Mutational analysis of a minibinder against a DUF4326 domain-containing protein

The target was a DUF4326 domain-containing protein.

Target sequence: MTKPVRLRLSRRAGFDLQAHSRQVNGLEAVNVARPGVWGNPFIVGKDGDRAYCVDLYKALLAGMIPLGKSVRHGELLAARLRVIAGIDRLRGKNLACWCALDGKPCHAEVLLDIANRPICEEVES

Starting binder sequence: MKEYKKIYDGEEILIVVPDNIAVGQHDFEIEIDGKKKIVPAVFKFDIKTGKLFMVQNKEKIMKNMSKKEIKKNLKYIRKLFEKFVKEQQ

The predicted pose of the binder on its target:
């Protein structure tokens, strides 16, 4: 029943993500920052500003980027499929990244939304 | 550990262990307002149960294809996943 939230990572000595997450709302946490499966493959400063890179990530995960025309098609398809394959493991968990908790776009917010959508039904074949 | 493999028709399947989930993309050609469009769908296949899930663009595809065509495509997609899984064992 507890609503999962976005958390901010800290470099402070002694920071324990799981302890912090449990103190916030009792839920486990997952670190979704780079590097790793959950990291945004679009890099701020290289692929655009922060808001644009988050929009690209949202579009990528929604299947709205035509990958066949991109020089990065193999990389981006793999990133999309890895997220989709594992997204159920993020359900009901707090998601942590380095972004400030200031209401500005964050890729962890994209993942948080997708992970907690209603469960997809099996397609009959 | 994840493995990335291309299969026939340009579909790519990524096996995610230990979740026993295979994931792949299949591009559907549908017609909307007289124009043909390629709509990518992503599927998850549960290796243990044999269940198949369409996780992207399901509504768009279901709305713009006949039930007969959908059933034919799903049977084909399931066979591709089953073949891929068999080859990994």
């Amino acid at each position: 029943m507890t609503k999962p939230v976005r958390l901010r990572l800290s470099r402070r000595a002694g920071f324990d993500l799981q302890a912090h997450s449990r103190q916030v709302n009792g839920l486990e946490a997952v670190n979704v920052a780079r590097p790793g499966v959950w990291g945004n493959p679009f890099i701020v400063g290289k692929d655009g500003d922060r808001a644009y890179c988050v929009d690209l990530y949202k579009a990528l995960l929604a299947g709205m980027i035509p990958l066949g025309k991109s020089v990065r098609h193999g990389e981006l398809l793999a990133a999309r499929l890895r997220v989709i394959a594992g997204i159920d493991r993020l359900r009901g968990k707090n998601l942590a990244c380095w972004c400030a908790l200031d209401g500005k776009p964050c890729h962890a917010e994209v993942l948080l939304d997708i992970a907690n959508r209603p469960i997809c039904e099996e397609v009959e074949s | 550990m994840k493995e990335y493999k291309k299969i026939y028709d340009g579909e790519e399947i990524l096996i995610v262990v230990p979740d026993n989930i295979a994931v792949g993309q299949h591009d559907f050609e549908i017609e909307i307002d007289g124009k043909k469009k390629i709509v990518p769908a992503v599927f998850k296949f549960d290796i243990k149960t044999g269940k198949l899930f369409m996780v992207q663009n399901k509504e768009k595809i279901m709305k713009n294809m006949s039930k007969k065509e959908i059933k034919k495509n799903l049977k084909y997609i399931r066979k591709l996943f089953e073949k891929f899984v068999k080859e990994q064992q």

All structures and all effects on binding described here were computed, and none was measured.

The first variant carried M54L/N57V/M62I. In the starting binder, Met54 and Met62 only grazed target Val123, and Asn57 lay at the edge of target Ala62 and Gly63. The combination was predicted to impair binding. No reliable complex was obtained, and the effect could not be assigned to any one mutation.

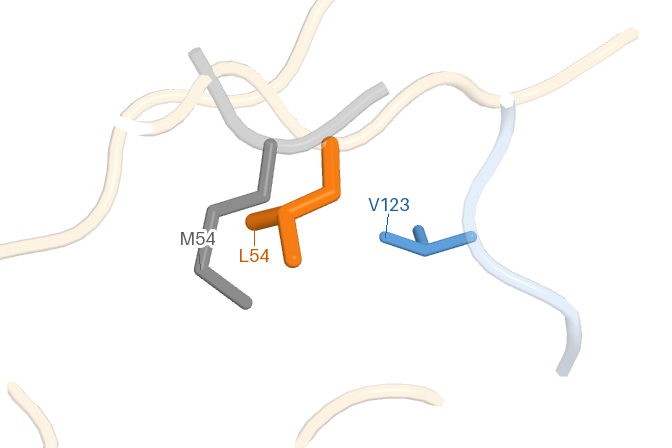
M54L near target Val123, overlaid on the earlier design's pose, with the old side chain in gray, the new one in orange and target residues in blue. Here and below, any dashes link polar atoms that lie close in one sampled model; a bond that most other predictions lack is treated as absent in the text.

Q56E changed a binder loop glutamine that hydrogen-bonded to the backbone of target Leu61 and Gly63 and packed against Ala62 and Ile84. Predicted affinity fell, and the binding mode became uncertain. Glutamate cannot donate hydrogen bonds as the amide does, which may have mattered in this background.

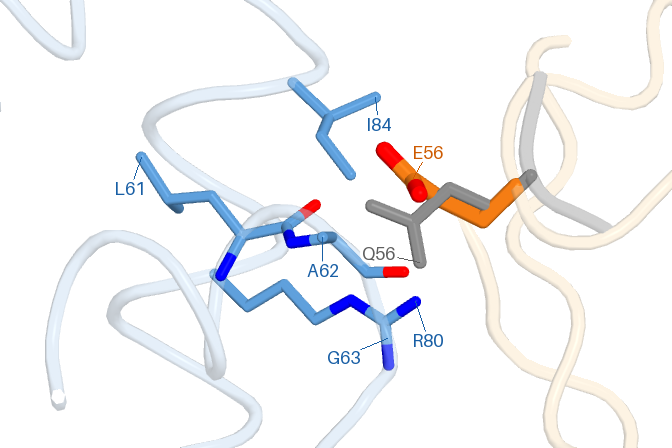
Q56E with target Leu61, Ala62, Gly63, Arg80 and Ile84.

M54I replaced the methionine in the binder's fifth strand that brushed target Val123. It was computed to be unfavorable and gave no dependable pose. So marginal a contact offered little explanation.

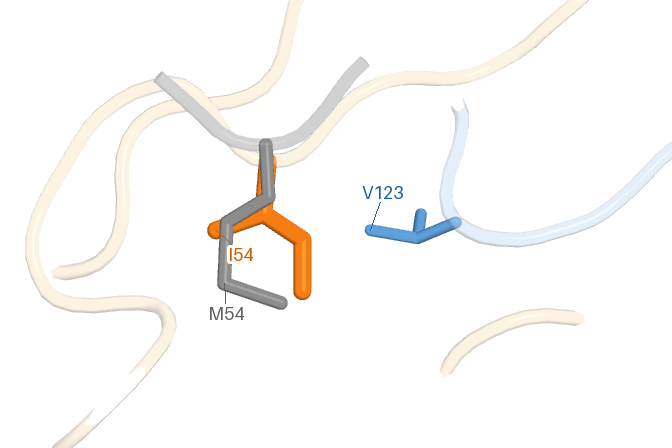
M54I beside target Val123.

Binder Gln25, which rested on target Leu77 and hydrogen-bonded to Arg80, was altered by Q25D. The result was a predicted loss, with no well-defined complex. Although aspartate complements arginine in charge, it may have been too short to reach Arg80 while covering Leu77.

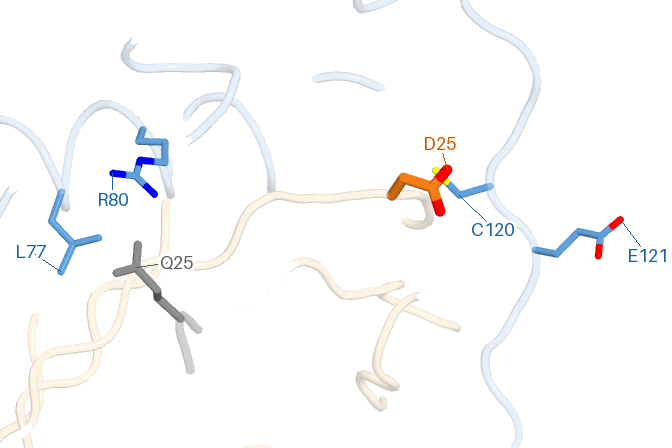
Q25D overlaid on the earlier design's pose, with target Leu77, Arg80, Cys120 and Glu121.

K51N/F53M changed binder Lys51, which packed against target Glu122, and Phe53, which lay across Glu121 and Glu122. The pair was predicted to impair binding, and the binder could not be placed with confidence. Removing a positive charge near these glutamates or a broad aromatic surface over them could each have contributed.

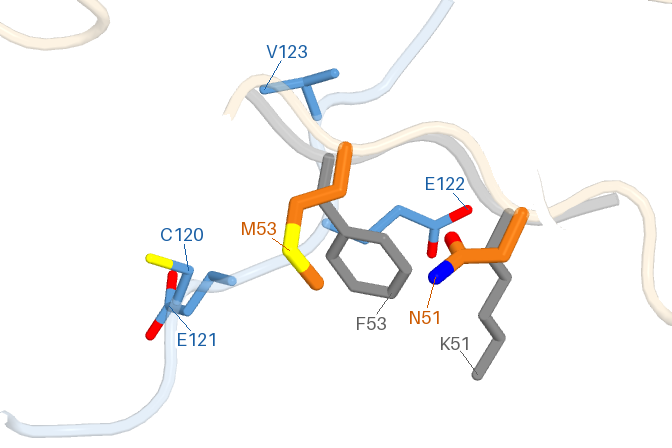
K51N/F53M overlaid on the earlier design's pose, with target Cys120 through Val123.

L52Y substituted a binder leucine that made both a backbone hydrogen bond and a side-chain contact with target Val123. Predicted affinity dropped, and the starting design remained the current lead. No trustworthy pose emerged, but the larger ring may have been hard to accommodate where the two backbones met.

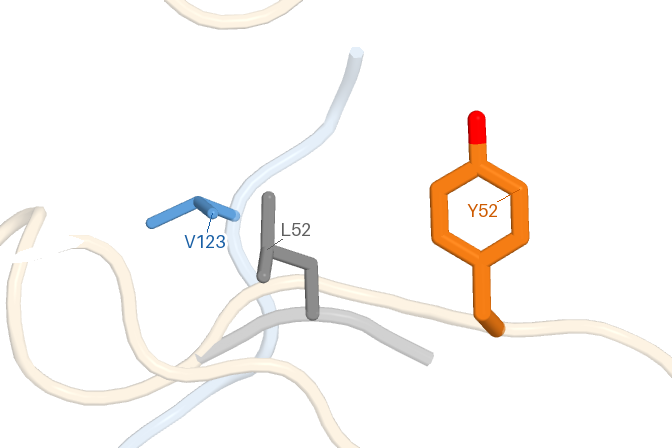
L52Y overlaid on the earlier design's pose, next to target Val123.

In P18D/Q56E/L80I, binder Pro18 had been in marginal contact with target Arg89, Gln56 had bonded to the backbone of target Leu61 and Gly63, and binder Leu80 had no persistent target contact. The variant gave a large predicted gain and became the current lead. Asp18 packed on target Ala85 and formed a salt bridge with Arg89, replacing the one made by binder Asp19. Glu56 retained contact with target Ala62 and the Gly63 backbone and paired with Arg80. Ile80 still made no steady contact, while binder Met1 reached target Val37. Matching acidic side chains to the target's arginines plausibly helped, but Q56E alone had been unfavorable, so the benefit depended on one or both accompanying mutations.

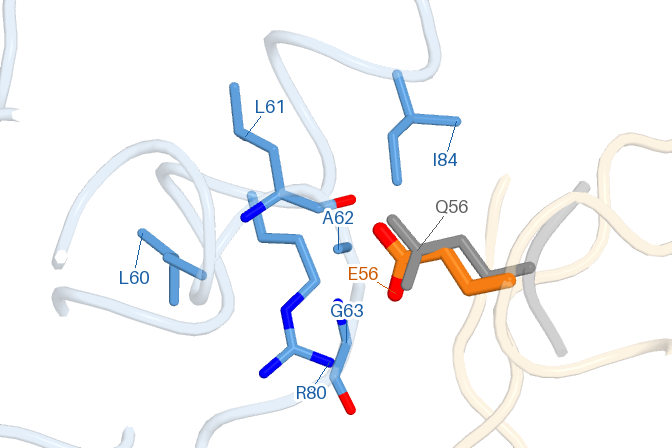
Q56E with target Leu60 through Gly63, Arg80 and Ile84.

K51I was then introduced at the binder lysine lying against target Glu122. It was computed to be strongly unfavorable. Ile51 still packed on Glu122, but binder Phe53 lost contact with target Glu121, and binder Val55 with target Ile84. Packing alone seemed insufficient here, and the lysine's charge probably suited this acidic stretch even without a defined salt bridge.

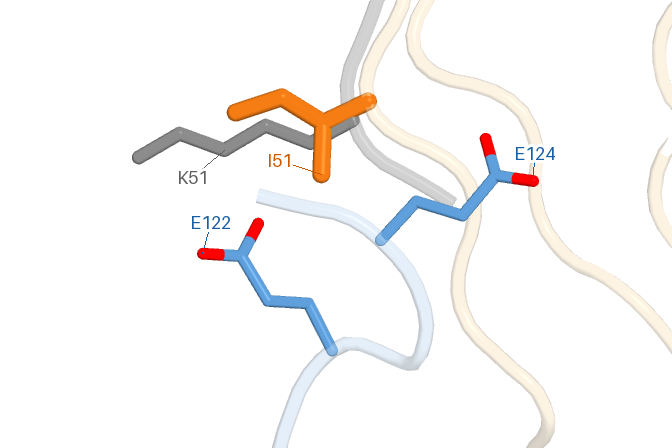
K51I with target Glu122 and Glu124.

G24V added a side chain to a glycine in the binder's third strand that scarcely contacted target Leu81. It was predicted to improve binding and was carried forward. Val24 remained just as peripheral, and binder Val55 lost its packing on target Ile84, so the contacts did not account for the gain. Valine favors β-structure far more than glycine and may have steadied the strand bearing binder Val23 and Gln25.

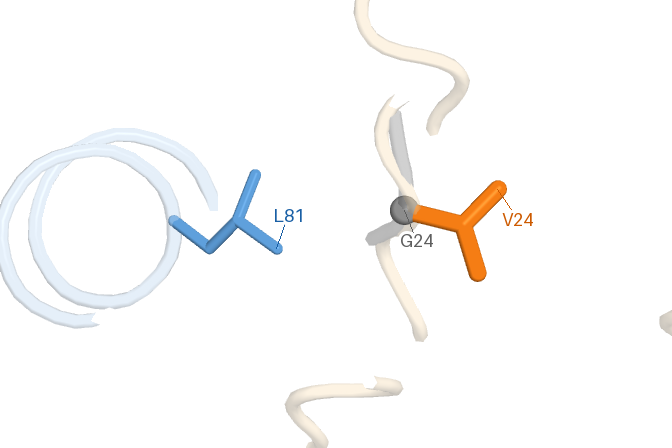
G24V near target Leu81.

I21W/L52M combined mutations at binder Ile21, on the fringe of target Ala85, and Leu52, the partner of target Val123. Predicted affinity was essentially unchanged, and the current lead was kept. Trp21 only skimmed target Ala85 and Asp88, while Met52 preserved both the backbone bond and the packing on Val123. A flexible aliphatic side chain thus appeared acceptable at position 52.

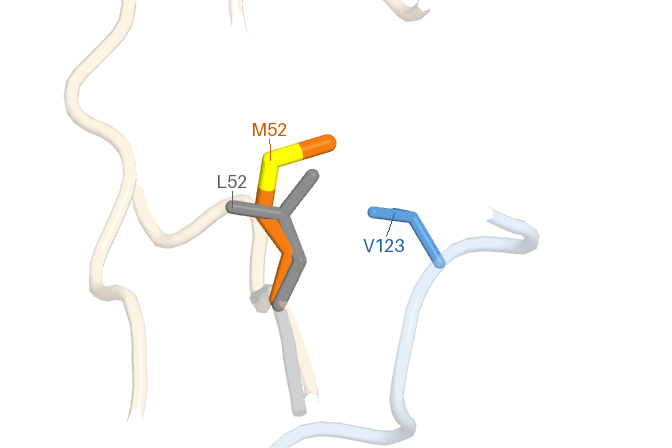
L52M against target Val123.

V16I/K44M/L52V altered binder Val16, which packed on target Leu81 and Arg82; Lys44, which lay on target Ile84 and formed a salt bridge with Asp88; and Leu52, next to target Val123. A predicted loss followed. Ile16 extended its packing to target Ala78 and Val52 kept the leucine's interactions, but Met44 lacked the salt bridge and hardly reached Ile84. The lysine's removal was the likeliest cause, although it was not tested alone.

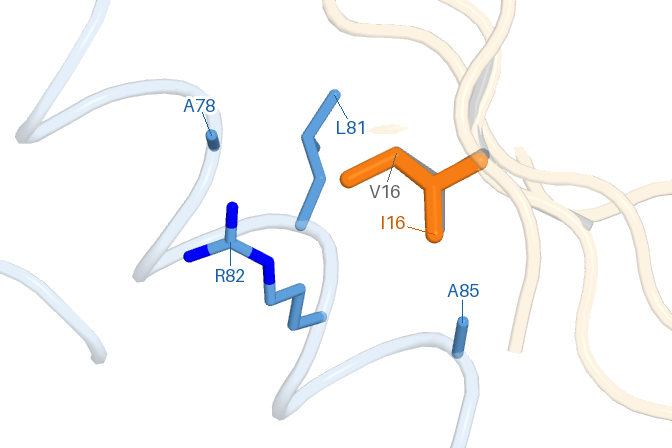
V16I with target Ala78, Leu81, Arg82 and Ala85.

Q25E placed a charge on the binder side chain that contacted target Leu77 and hydrogen-bonded to Arg80. It was computed to be about neutral and was not adopted. Glu25 stayed on Leu77 and made a salt bridge with Arg80, and binder Val55 regained target Ile84. Together with the earlier aspartate result, obtained in a different background, this suggested that reach mattered more than charge.

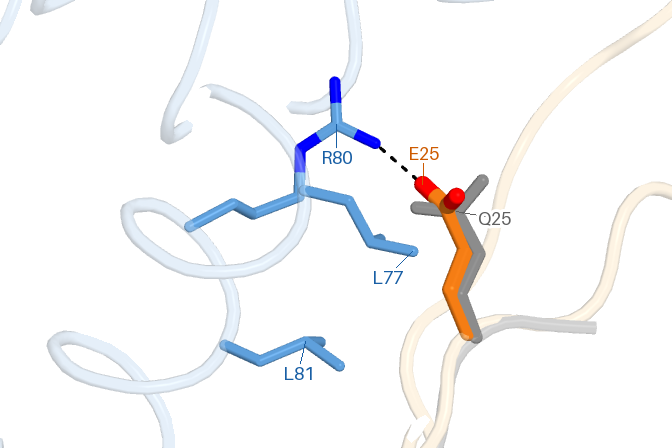
Q25E with target Leu77, Arg80 and Leu81.

V23G removed a binder side chain seated on target Leu81 and Ala85. Predicted affinity declined. Gly23 kept only a trace of contact with Leu81, and added packing by binder Asp18 on target Gly86 and Arg89, and by binder Val42 on target Arg80, did not compensate. The mutation probably left a gap over the hydrophobic face of the target helix and may also have loosened the binder strand.

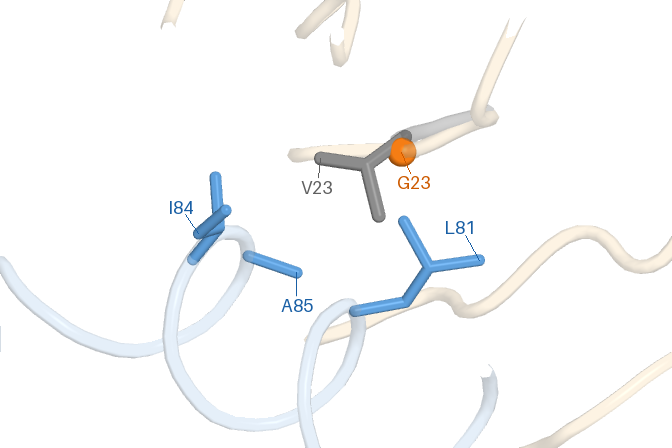
V23G with target Leu81, Ile84 and Ala85.

K44L/K51N replaced binder Lys44, which engaged target Ile84 and Asp88, and Lys51, which abutted target Glu122. The variant was predicted to impair binding severely. Leu44 still packed on Ile84 but could not pair with Asp88, and Asn51 largely withdrew from Glu122. Binder Val55 gained contact with target Cys120, whereas binder Met1 lost target Val37 and binder Asn57 lost its bond to the target Gly63 backbone. The result was consistent with a need for positive charge near the target's acidic residues, without separating the two positions.

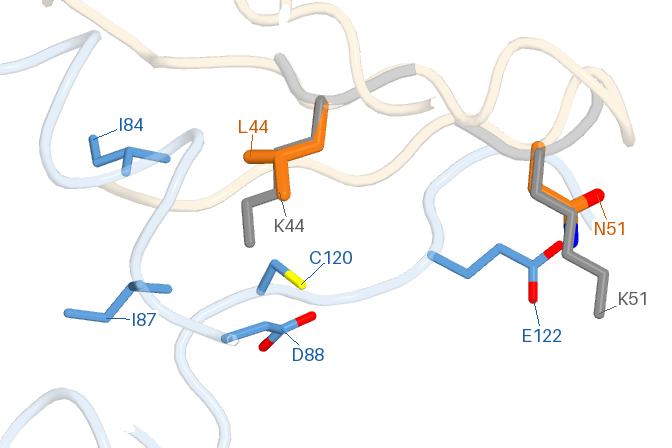
K44L/K51N with target Ile84, Ile87, Asp88, Cys120 and Glu122.

M54I/N57A changed binder Met54, then loosely touching target Cys120 and Val123, and Asn57, which hydrogen-bonded to the backbone of target Gly63. The pair was computed to be favorable and became the current lead. Ile54 formed a backbone hydrogen bond with target Glu121 and packed on Val123, and Ala57 packed on target Met64. Binder Pro40 shifted from target Gly63 to Met64 and Pro66, binder Lys44 reached target Cys120, and binder Glu56 left target Ala62. A β-branched residue may have encouraged pairing with the target strand, while alanine offered Met64 a small nonpolar surface. Because M54I alone had been unfavorable in the starting design, any benefit from it appeared to require Ala57 or the previously adopted mutations.

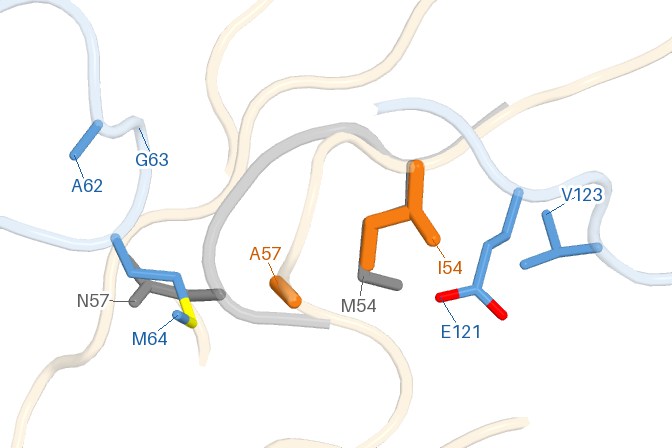
M54I/N57A with target Ala62, Gly63, Met64, Glu121 and Val123.

L52Y was examined in this background, where binder Leu52 still bonded to and packed on target Val123. The outcome was a large predicted loss. Tyr52 gave up both interactions and only brushed target Glu124 and Ser125. Binder Pro40 slipped from target Met64 and Pro66 back to Gly63, binder Lys44 lost target Cys120, and binder Glu56 paired with target Arg80. Since methionine and valine had both preserved the Val123 contacts, the bulky ring probably disrupted the backbone pairing.

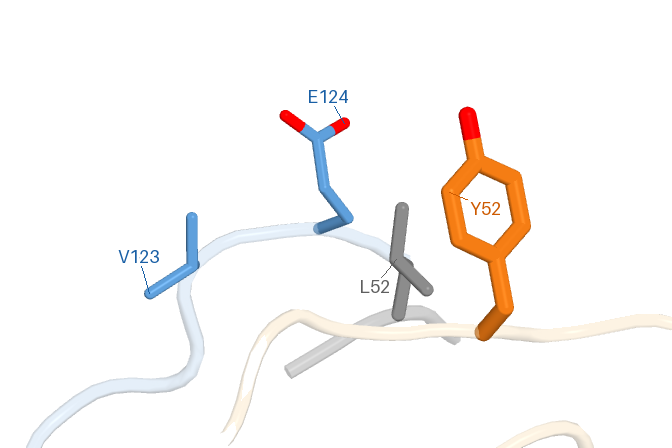
L52Y with target Val123 and Glu124.

Q25I/I54M replaced binder Gln25, the partner of target Leu77 and Arg80, and reverted Ile54, which engaged target Glu121 and Val123. Predicted affinity fell sharply, and no credible complex was found. Isoleucine at position 25 could not hydrogen-bond to Arg80, and the reversion may have weakened the strand pairing, but their contributions were not resolved.

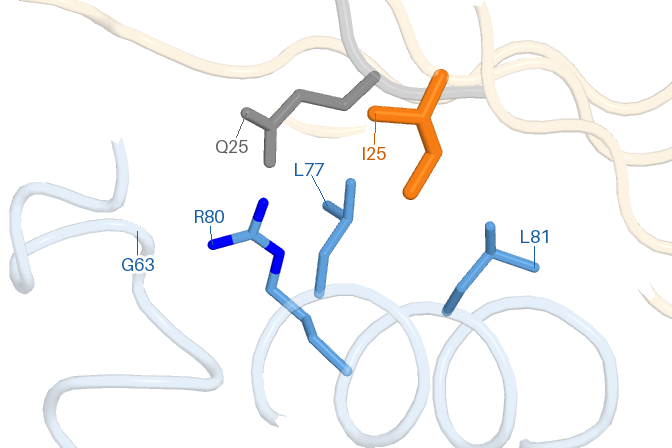
Q25I with target Gly63, Leu77, Arg80 and Leu81.

The best design overall was therefore the lead obtained with M54I/N57A, which carried P18D/G24V/M54I/Q56E/N57A/L80I relative to the start. Its interface was modelled with confidence, and its predicted binding was greatly improved. In this complex, binder Glu56 formed a salt bridge with target Arg117 and a backbone hydrogen bond with Ile119, rather than pairing with Arg80.

Final binder sequence: MKEYKKIYDGEEILIVVDDNIAVVQHDFEIEIDGKKKIVPAVFKFDIKTGKLFIVEAKEKIMKNMSKKEIKKNLKYIRKIFEKFVKEQQ

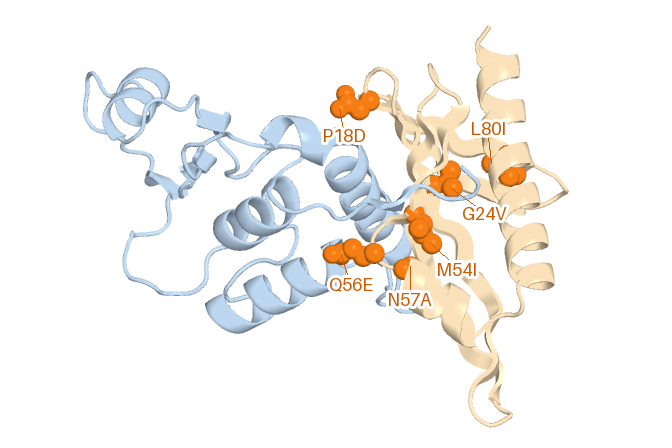
The final complex, with the target in pale blue, the binder in pale orange and side chains that differ from the start as orange spheres.

Overall, the predictions favored a binder that covered the target's helical surface from Leu77 to Arg89 and paired with its backbone from Ile119 to Val123. Aliphatic residues at binder positions 14, 16, 23 and 42 covered target Leu81 and its neighbors, with valine preferred to glycine at both 23 and the more peripheral 24. Around this patch, the favored designs placed binder Asp18 at target Arg89, glutamine or glutamate at position 25 near target Arg80, Lys44 at target Asp88 and Lys51 beside target Glu122. Along the paired strand, they had an aliphatic residue such as leucine or methionine at binder position 52, followed by Phe53 and Ile54, with Glu56 near target Arg117 and Ala57 against target Met64. Ile54 and Glu56 were favorable only in combination with other mutations. The predictions argued against tyrosine at 52, glycine at 23, aspartate at 25 and isoleucine at 51 and, on the weaker evidence of combined mutations, against isoleucine at 25 and uncharged residues at 44.